Researcher: This site on NAD kinase from Butyrivibrio mixes exposed backbone, charged side chains and aromatic rings. A minibinder must cover the greasy parts while replacing the hydrogen bonds that polar groups otherwise make with water.

The target sequence: MNNFFVIANADKDTDFELTRTVCDFLTQKDAVCTYQEKDNFTKYNYANPANVPSKTDCIIVLGGDGTLIQAARDLCTLDIPVFGVNLGNLGYLTEIDREQIFPALQLLLDDKVFIDNRILIEGKVIRNNEEIYSGLALNDIVLNRVGPLQVINFDLYVNEEFLISYPADGLIVATPTGSTAYNLSAGGPIVKPENDIMVVTPVCPHTLNKSSIILDGSDILEIVLSRTKNGREERAVSFDGGKYFKVRSGDKIVITRASDIVRLVHTKKHNFLQILRNKMS

The starting binder: DDFIPESEEASRLAFQVQDGLSPEEAAELLREMRDLLDAVPDDVVLTMSNLAARYLYRQTRDPEVRRLARELMERYERARREGEAAAR

The two are predicted to dock like this:
């Protein structure tokens, strides 16, 4: 790898101090290194593919798992490997801390790396048989109710067959990567990232049935928003914690595995079970 | 507009939850979410605050973080019970 682009969490890398140190190290090794000088994108978009130099062959993210997820999803169409450095507590995706950064950079320069492919899911909002909105998620697609105190249902279809109607406050559709994020907080199962699946987990269901449902990655999930009398904007959808898009009674949300993937780069053999054991202790 | 403006600040705060926060940073985040919920008592903000609080509660044993997180989770549960009672 010879052409690097650095994205840093500005709250943790004050005045781009670490970013410049990383770029200086790589430049002294005859590599090209540039960085994102401002993070003045919209609150719900962290990185813009148009700002990434065309010859970039590795994206370095300085931050936590949340920073990595947003940058990697936003840039996934570039098909450029993403390497994460944690500036705080180690996460599920960022395995290298500050003390390990320079040996890891040398491994990147030497192409001594492991590629870890992560699936994305795509959600499309269909209204009047037309796609009116779409997004990608590395972690999850979250549907929440909007406004107070209406009984609402999420009617789930898999491959055009009715599965279940959830009377719930919300619904999480997670990737294996996202299983340890909001899915876990809502009581969903932990899933190894090598699995090609989606997890459907209700948020505070109004029934005794609180079970998550695991679907194949090749399944087509449709969530039909059951009608309310006179209501228009009853629910909203968010992708990886981004801003919520309004959805109406009669709208359909179609969720599938995306054609794009995220390629994570590791300088150590990735061991999800070891990371999980450390997080659970 | 097809977006929920009230969710923008809650989404910004929720984004930070997964960045490996220190206990001090986590407590500050939970206070910001509480202040946002007090100013904008919207069901999306309430739901997002509950999910963030549950996440942080599981990530640390810090007593102050757990106290703040439990407060937000209890506000959510109270609102949920009131909603169920009204629906009967």
């Amino acid at each position: 790898m010879n052409n690097f682009f650095v994205i840093a969490n500005a709250d943790k890398d004050t005045d781009f101090e670490l970013t410049r140190t990383v770029c200086d190290f790589l430049t002294q090794k005859d590599a090209v290194c540039t960085y994102q000088e401002k993070d003045n994108f919209t609150k719900y978009n962290y990185a813009n593919p148009a700002n990434v130099p065309s010859k970039t062959d590795c994206i370095i993210v300085l931050g936590g798992d949340g920073t990595l997820i947003q940058a990697a999803r936003d840039l996934c169409t570039l098909d450029i490997p993403v390497f994460g450095v944690n500036l705080g507590n180690l996460g599920y995706l960022t395995e290298i801390d500050r003390e390990q950064i320079f040996p890891a950079l040398q491994l990147l320069l030497d192409d001594k790396v492991f590629i870890d492919n992560r699936i994305l899911i795509e959600g499309k909002v269909i209204r009047n048989n037309e796609e009116i909105y779409s997004g990608l998620a590395l972690n999850d697609i979250v549907l929440n109710r909007v406004g107070p105190l209406q009984v609402i249902n999420f009617d789930l279809y898999v491959n055009e067959e009715f599965l279940i109607s959830y009377p719930a406050d919300g619904l999480i559709v997670a990737t294996p990567t996202g299983s340890t994020a909001y899915n876990l907080s809502a009581g969903g199962p932990i899933v190894k990232p090598e699995n090609d699946i989606m997890v459907v987990t209700p948020v505070c269901p109004h029934t005794l049935n609180k079970s998550s449902i695991i679907l194949d990655g090749s399944d087509i999930l449709e969530i039909v928003l059951s009608r309310t009398k006179n209501g228009r904007e009853e629910r909203a959808v968010s992708f990886d914690g981004g801003k919520y898009f309004k959805v109406r009674s009669g709208d359909k949300i179609v969720i599938t595995r995306a054609s794009d993937i995220v390629r994570l780069v590791h300088t150590k053999k990735h061991n999800f079970l070891q990371i999980l054991r450390n997080k659970m202790s | 507009d097809d977006f929920i403006p009230e969710s923008e600040e809650a989404s910004r705060l929720a984004f930070q939850v997964q960045d490996g926060l220190s206990p001090e940073e986590a407590a500050e985040l939970l206070r910001e979410m509480r202040d946002l919920l007090d100013a904008v008592p919207d069901d999306v903000v309430l739901t997002m605050s509950n999910l963030a609080a549950r996440y942080l509660y599981r990530q640390t044993r810090d007593p102050e973080v757990r106290r703040l997180a439990r407060e937000l989770m209890e506000r959510y549960e109270r609102a949920r019970r009131e909603g169920e009672a009204a629906a009967r």

Modeller: Every structure and binding outcome here is predicted, and none is measured. Each variant is compared with the baseline, the best design up to that point.

Researcher: What does E to A at position 25 do? This binder glutamate, in helix 2, only grazes the target's K12.

Modeller: Predicted affinity is about the same, so the baseline stands. Alanine makes no lasting target contact, and the glutamate probably contributes little in this pose.

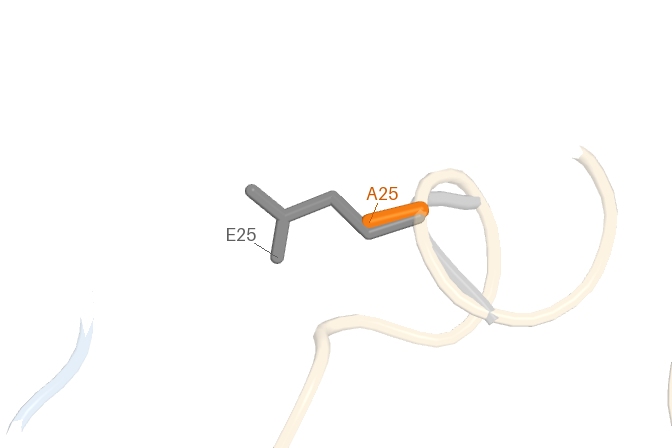
E to A at position 25, with no target residue near enough to draw; close-ups show old side chains in gray, new ones in orange and target residues in blue. Only one of the repeated predictions is pictured each time, with dashes for its possible hydrogen bonds; some don't hold up in repeat predictions, and the text doesn't count them.

Researcher: And F to R at position 15, in helix 1? The phenylalanine lies against the target's Y46, G66, T67 and Q70.

Modeller: The modelled interaction gets stronger, and R15 enters the baseline. Arginine keeps only the Q70 contact, while the binder's F3 picks up the target's Y44 and its Y76 reaches the target's L149. A flexible, polar side chain may suit these mostly polar surroundings, though the contacts alone do not explain the gain.

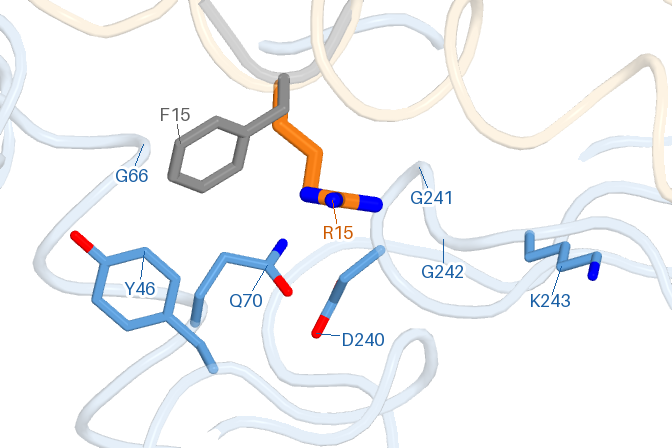
F to R at position 15, with the target's Y46, G66, Q70 and D240 through K243.

Researcher: What about S to W at position 7 with E to W at position 25? The serine touches the target's Y244 and hydrogen-bonds to its backbone. In this baseline, the glutamate forms a salt bridge with the target's K12.

Modeller: The predicted effect is strongly negative. W7 contacts the target's V146, A236 and Y244, and W25 rests against K12, but both polar links disappear. So does a backbone hydrogen bond between the binder's I4 and Y244. Added bulk seems a poor trade for these bonds, although this variant cannot divide the blame.

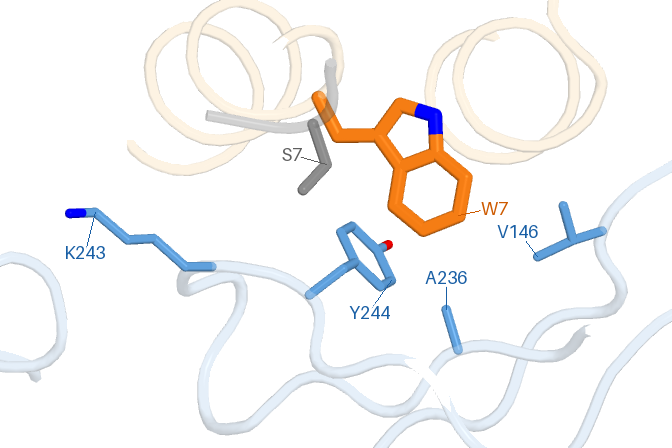
S to W at position 7, with the target's V146, A236, K243 and Y244.

Researcher: How does Q to R at position 16 fare? The glutamine, in helix 1, just brushes the target's D11.

Modeller: Predicted affinity holds about steady, and Q16 stays. Arginine is just as loosely in touch with D11. A nearby opposite charge apparently offers little unless the groups actually pair.

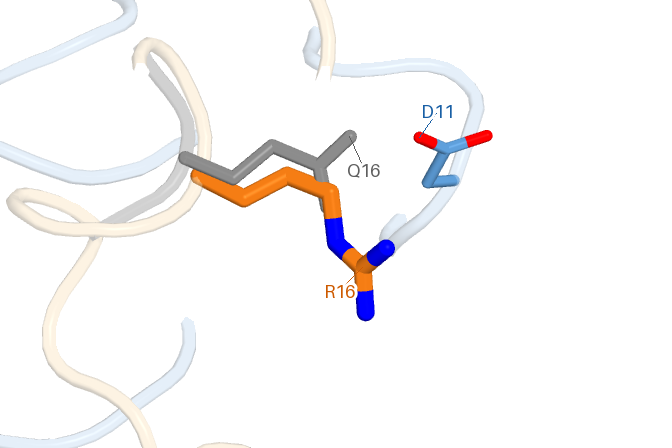
Q to R at position 16, with the target's D11.

Researcher: Take R to E at position 12 with E to Q at position 77. Neither original residue has a persistent target contact.

Modeller: Here the modelled interaction gets weaker. The binder's E12 puts a negative charge near the target's D11, and Q77 only skims the target's C204. Repulsion is a plausible cause, but neither mutation is isolated.

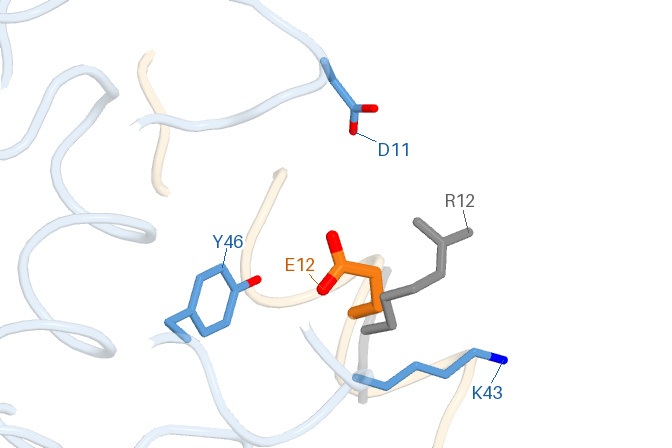
R to E at position 12, with the target's D11, K43 and Y46.

Researcher: What follows from G to N at position 83, in helix 4? The glycine is at the fringe of the target's L149 and Q150.

Modeller: The predicted effect is roughly neutral, leaving the baseline as it is. Asparagine meets L149 and hydrogen-bonds to its backbone. However, salt bridges from the binder's R80 to the target's D169 and from its D2 to the target's R127 vanish, perhaps cancelling the benefit.

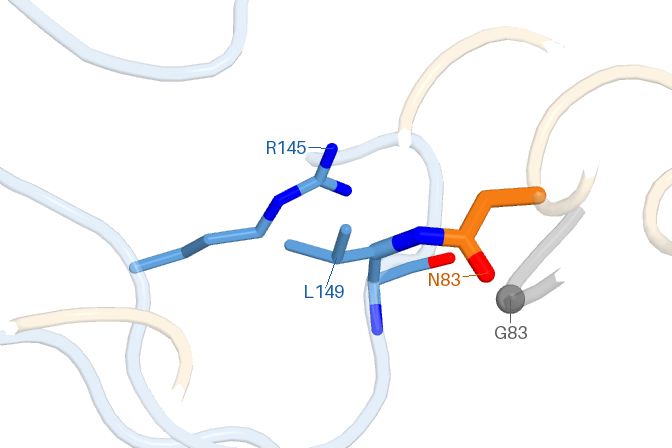
G to N at position 83, with the target's R145 and L149.

Researcher: And E to L at position 25, where the glutamate pairs with the target's K12?

Modeller: Predicted affinity decreases. Leucine finds no stable partner, and the binder's D19 loses a hydrogen bond to the backbone of the target's G64. Losing the salt bridge probably matters. Alanine was tolerated here, but in a baseline that lacked that bridge.

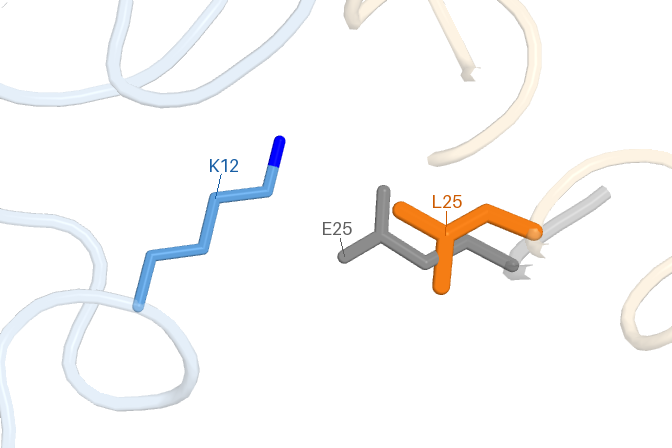
E to L at position 25, with the target's K12.

Researcher: What about E to Y at position 8? This helix 1 glutamate lies against the target's K43 and K243.

Modeller: The modelled interaction hardly changes, and E8 remains. Tyrosine keeps the K243 contact. The glutamate has no salt bridge to either lysine, so its charge may be dispensable.

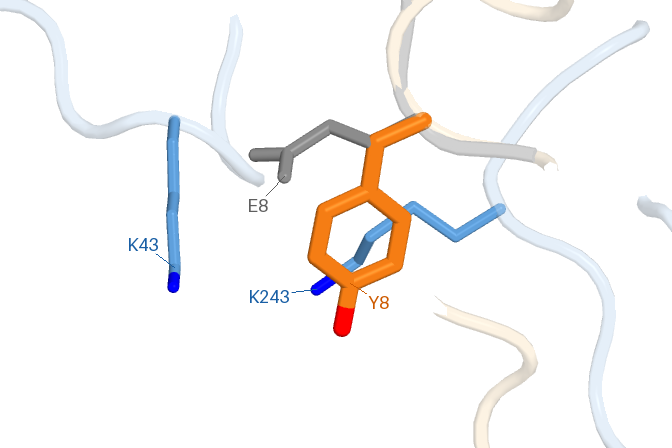
E to Y at position 8, with the target's K43 and K243.

Researcher: Consider F to M at position 3 with Y to L at position 55. F3, in the opening loop, touches the target's Y44, Y133, K243 and F245. Y55, in helix 3, covers the target's A181 and Y182.

Modeller: Predicted affinity decreases sharply. M3 retains only K243 and F245, while L55 keeps both partners and adds the target's S185. The binder's Q18 and D19 also lose hydrogen bonds to the target's D65, G64 and T67. Removing the rings may unsettle the whole pose, but their separate roles are unresolved.

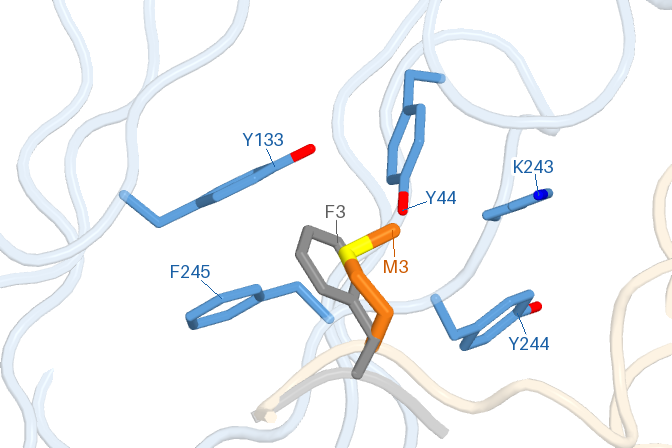
F to M at position 3, with the target's Y44, Y133, K243, Y244 and F245.

Researcher: How about G to Y at position 20? This loop glycine makes a backbone-to-backbone hydrogen bond with the target's N89.

Modeller: The predicted effect is negative. Tyrosine touches the target's N89 and K279, but that bond is gone, as is the one from the binder's D19 to the target's G64. Glycine permits backbone angles that other residues resist, which this loop may need.

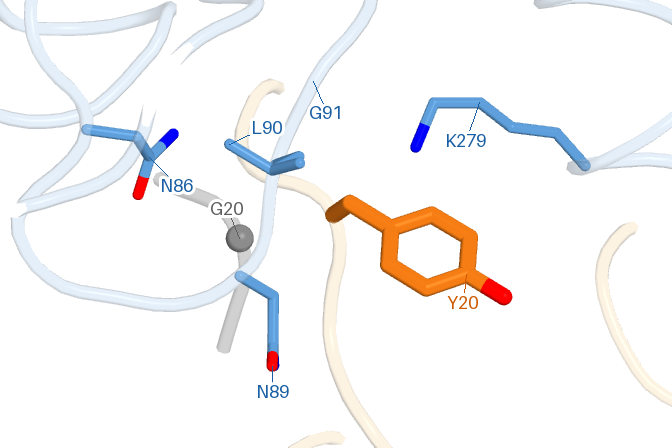
G to Y at position 20, with the target's N86, N89, L90, G91 and K279.

Researcher: What if E to Y at position 8 comes with L to Y at position 51? E8 touches the target's K43 and K243, and L51, in helix 3, meets the target's Y182.

Modeller: There is no clear change in predicted affinity, so neither is kept. Y8 touches both lysines and the target's Y44, which the binder's F3 releases. Y51 still meets only Y182, suggesting that the larger ring fits without adding much.

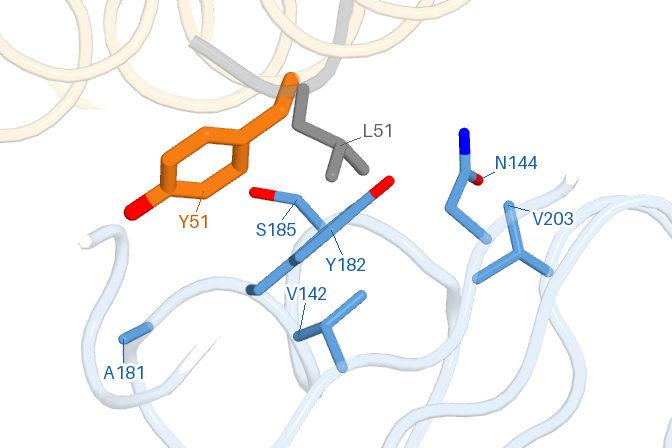
L to Y at position 51, with the target's V142, N144, A181, Y182, S185 and V203.

Researcher: And E to W at position 25 alone, replacing the salt-bridge partner of the target's K12?

Modeller: The modelled interaction gets weaker. Tryptophan lies against K12, and the binder's Q16 gains a hydrogen bond to the target's D11, but these apparently cannot replace the charge pair. The drop is smaller than when W7 is also present, suggesting that W7 carries its own cost.

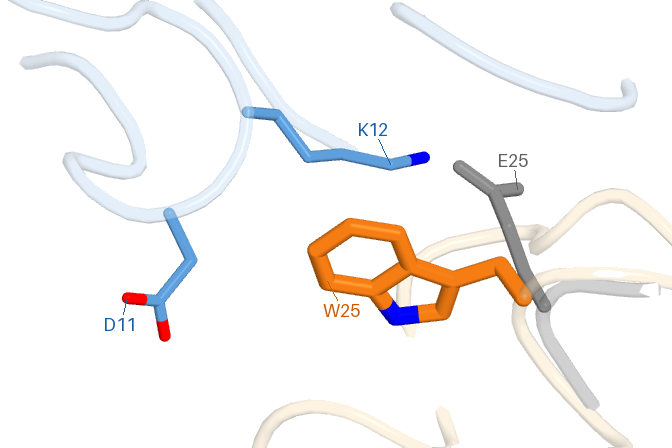
E to W at position 25, with the target's D11 and K12.

Researcher: What does F to Q at position 3 do? The ring sits among the target's Y44, Y133, K243 and F245.

Modeller: Predicted affinity decreases. Glutamine holds only K243 and loses every aromatic partner. Together with the methionine variant, this suggests that the patch prefers a broad, nonpolar ring.

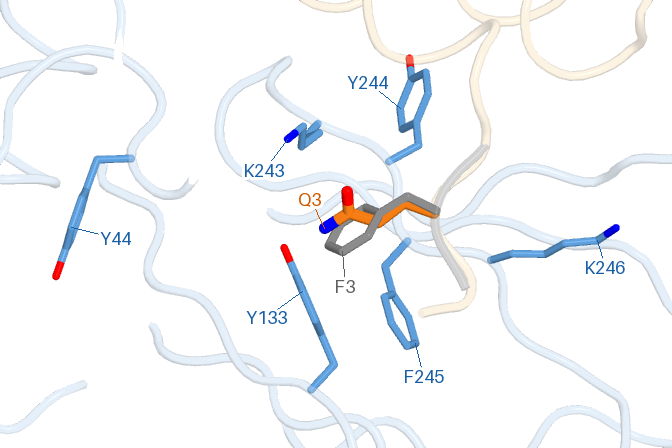
F to Q at position 3, with the target's Y44, Y133 and K243 through K246.

Researcher: What about A to P at position 52? This helix 3 alanine makes only glancing contact with the target's Y182.

Modeller: The modelled interaction gets much stronger, and P52 joins the baseline. Proline sits against Y182, and the binder's I4 and T47 gain contacts with the target's Y244. The binder's S11 shifts its hydrogen bond from the backbone of the target's G242 to G241. Proline often disrupts helices, but its ring can fit well against an aromatic face. It may also adjust how this helix sits.

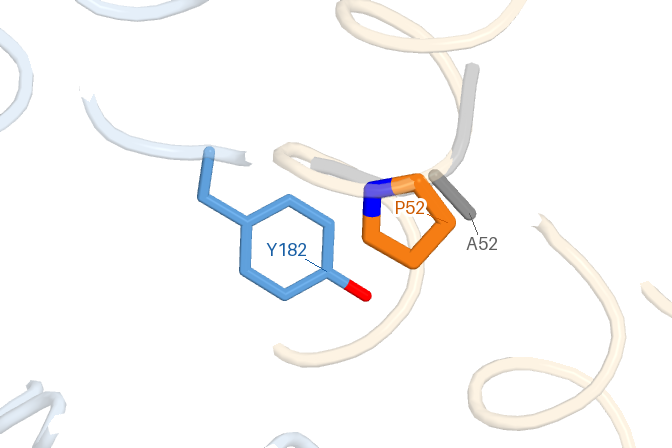
A to P at position 52, with the target's Y182.

Researcher: Take S to D at position 7 with R to Q at position 80. S7 touches the target's Y244 and bonds to its backbone. R80, in helix 4, has a salt bridge to the target's D169 and a hydrogen bond to its H206.

Modeller: The predicted effect is heavily negative. D7 loses the backbone bond and only brushes the target's K243 and Y244. Q80 hydrogen-bonds to D169 and H206 but cannot pair charges. The binder's Q18, D19 and G20 also lose backbone hydrogen bonds to the target. Either mutation could be responsible, though both replacements of S7 remove the same bond.

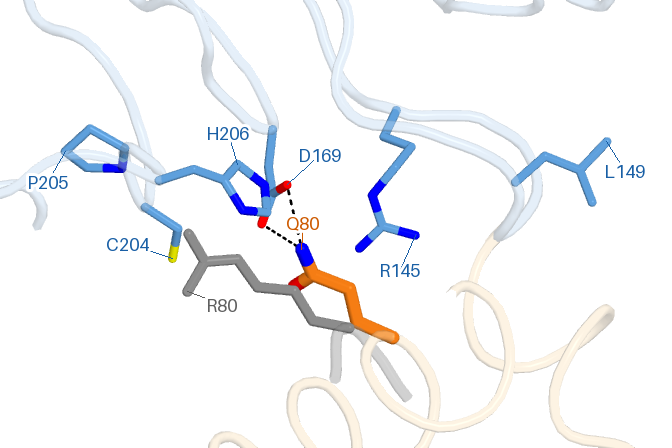
R to Q at position 80, with the target's R145, L149, D169, C204, P205 and H206.

Researcher: And I to Y at position 4 with S to L at position 49? I4, in the opening loop, touches the target's Y244 and K246 and pairs backbones with Y244. S49, in helix 3, has no regular target contact.

Modeller: Predicted affinity increases, and both mutations enter the baseline. Y4 keeps those contacts, adds the target's V146 and A236, and hydrogen-bonds to its E234 and the backbone of its R235. L49 stays off the interface. Tyrosine's nonpolar ring and polar tip offer a likely explanation, but leucine could contribute through the binder's own fold.

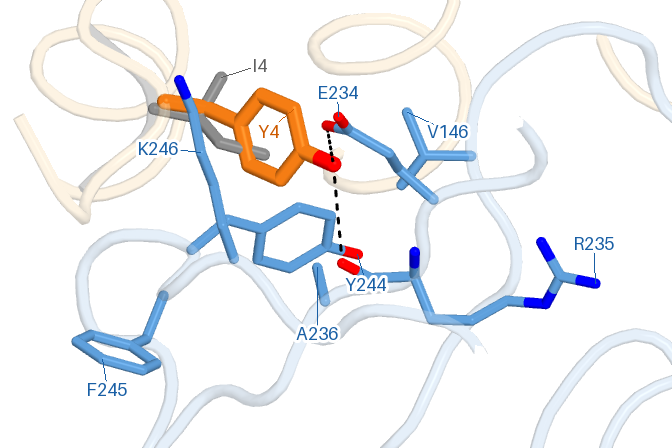
I to Y at position 4, with the target's V146, E234, R235, A236, Y244, F245 and K246.

Researcher: Which design comes out best overall?

Modeller: The one carrying Y4, R15, L49 and P52. Its modelled interaction is much stronger than the starting binder's, and its interface is predicted with confidence.

Its sequence: DDFYPESEEASRLARQVQDGLSPEEAAELLREMRDLLDAVPDDVVLTMLNLPARYLYRQTRDPEVRRLARELMERYERARREGEAAAR

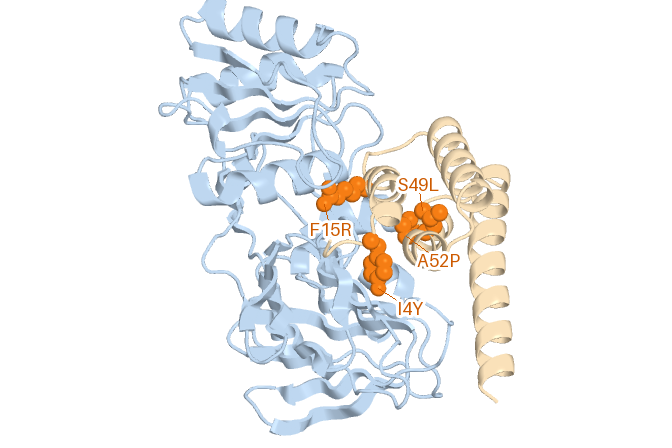
The whole final complex, with the target in pale blue, the binder in pale orange and side chains that differ from the start as orange spheres.

Researcher: What does this target want from a binder?

Modeller: The predictions favor an opening loop that pairs backbones with the target's Y244 and K246, with an aromatic ring at binder position 3 beside the target's Y133 and F245. They favor arginine over phenylalanine at position 15, facing the target's Q70, and proline at position 52 against its Y182. The binder's Q18 through L21 supply a hydrogen-bond network to the target's G64 through T67 and N89, best served by keeping glycine at position 20. Glutamate at position 25 is preferred where it can pair with the target's K12.

With less certainty, since their mutations come in pairs, the predictions favor the binder's Y4 reaching the target's E234, its small S7 bonding to the Y244 backbone, its Y55 over Y182 and its R80 pairing with D169. They argue against trading hydrogen bonds or salt bridges for bulk, removing the ring at position 3 and, tentatively, placing a negative charge beside the target's D11.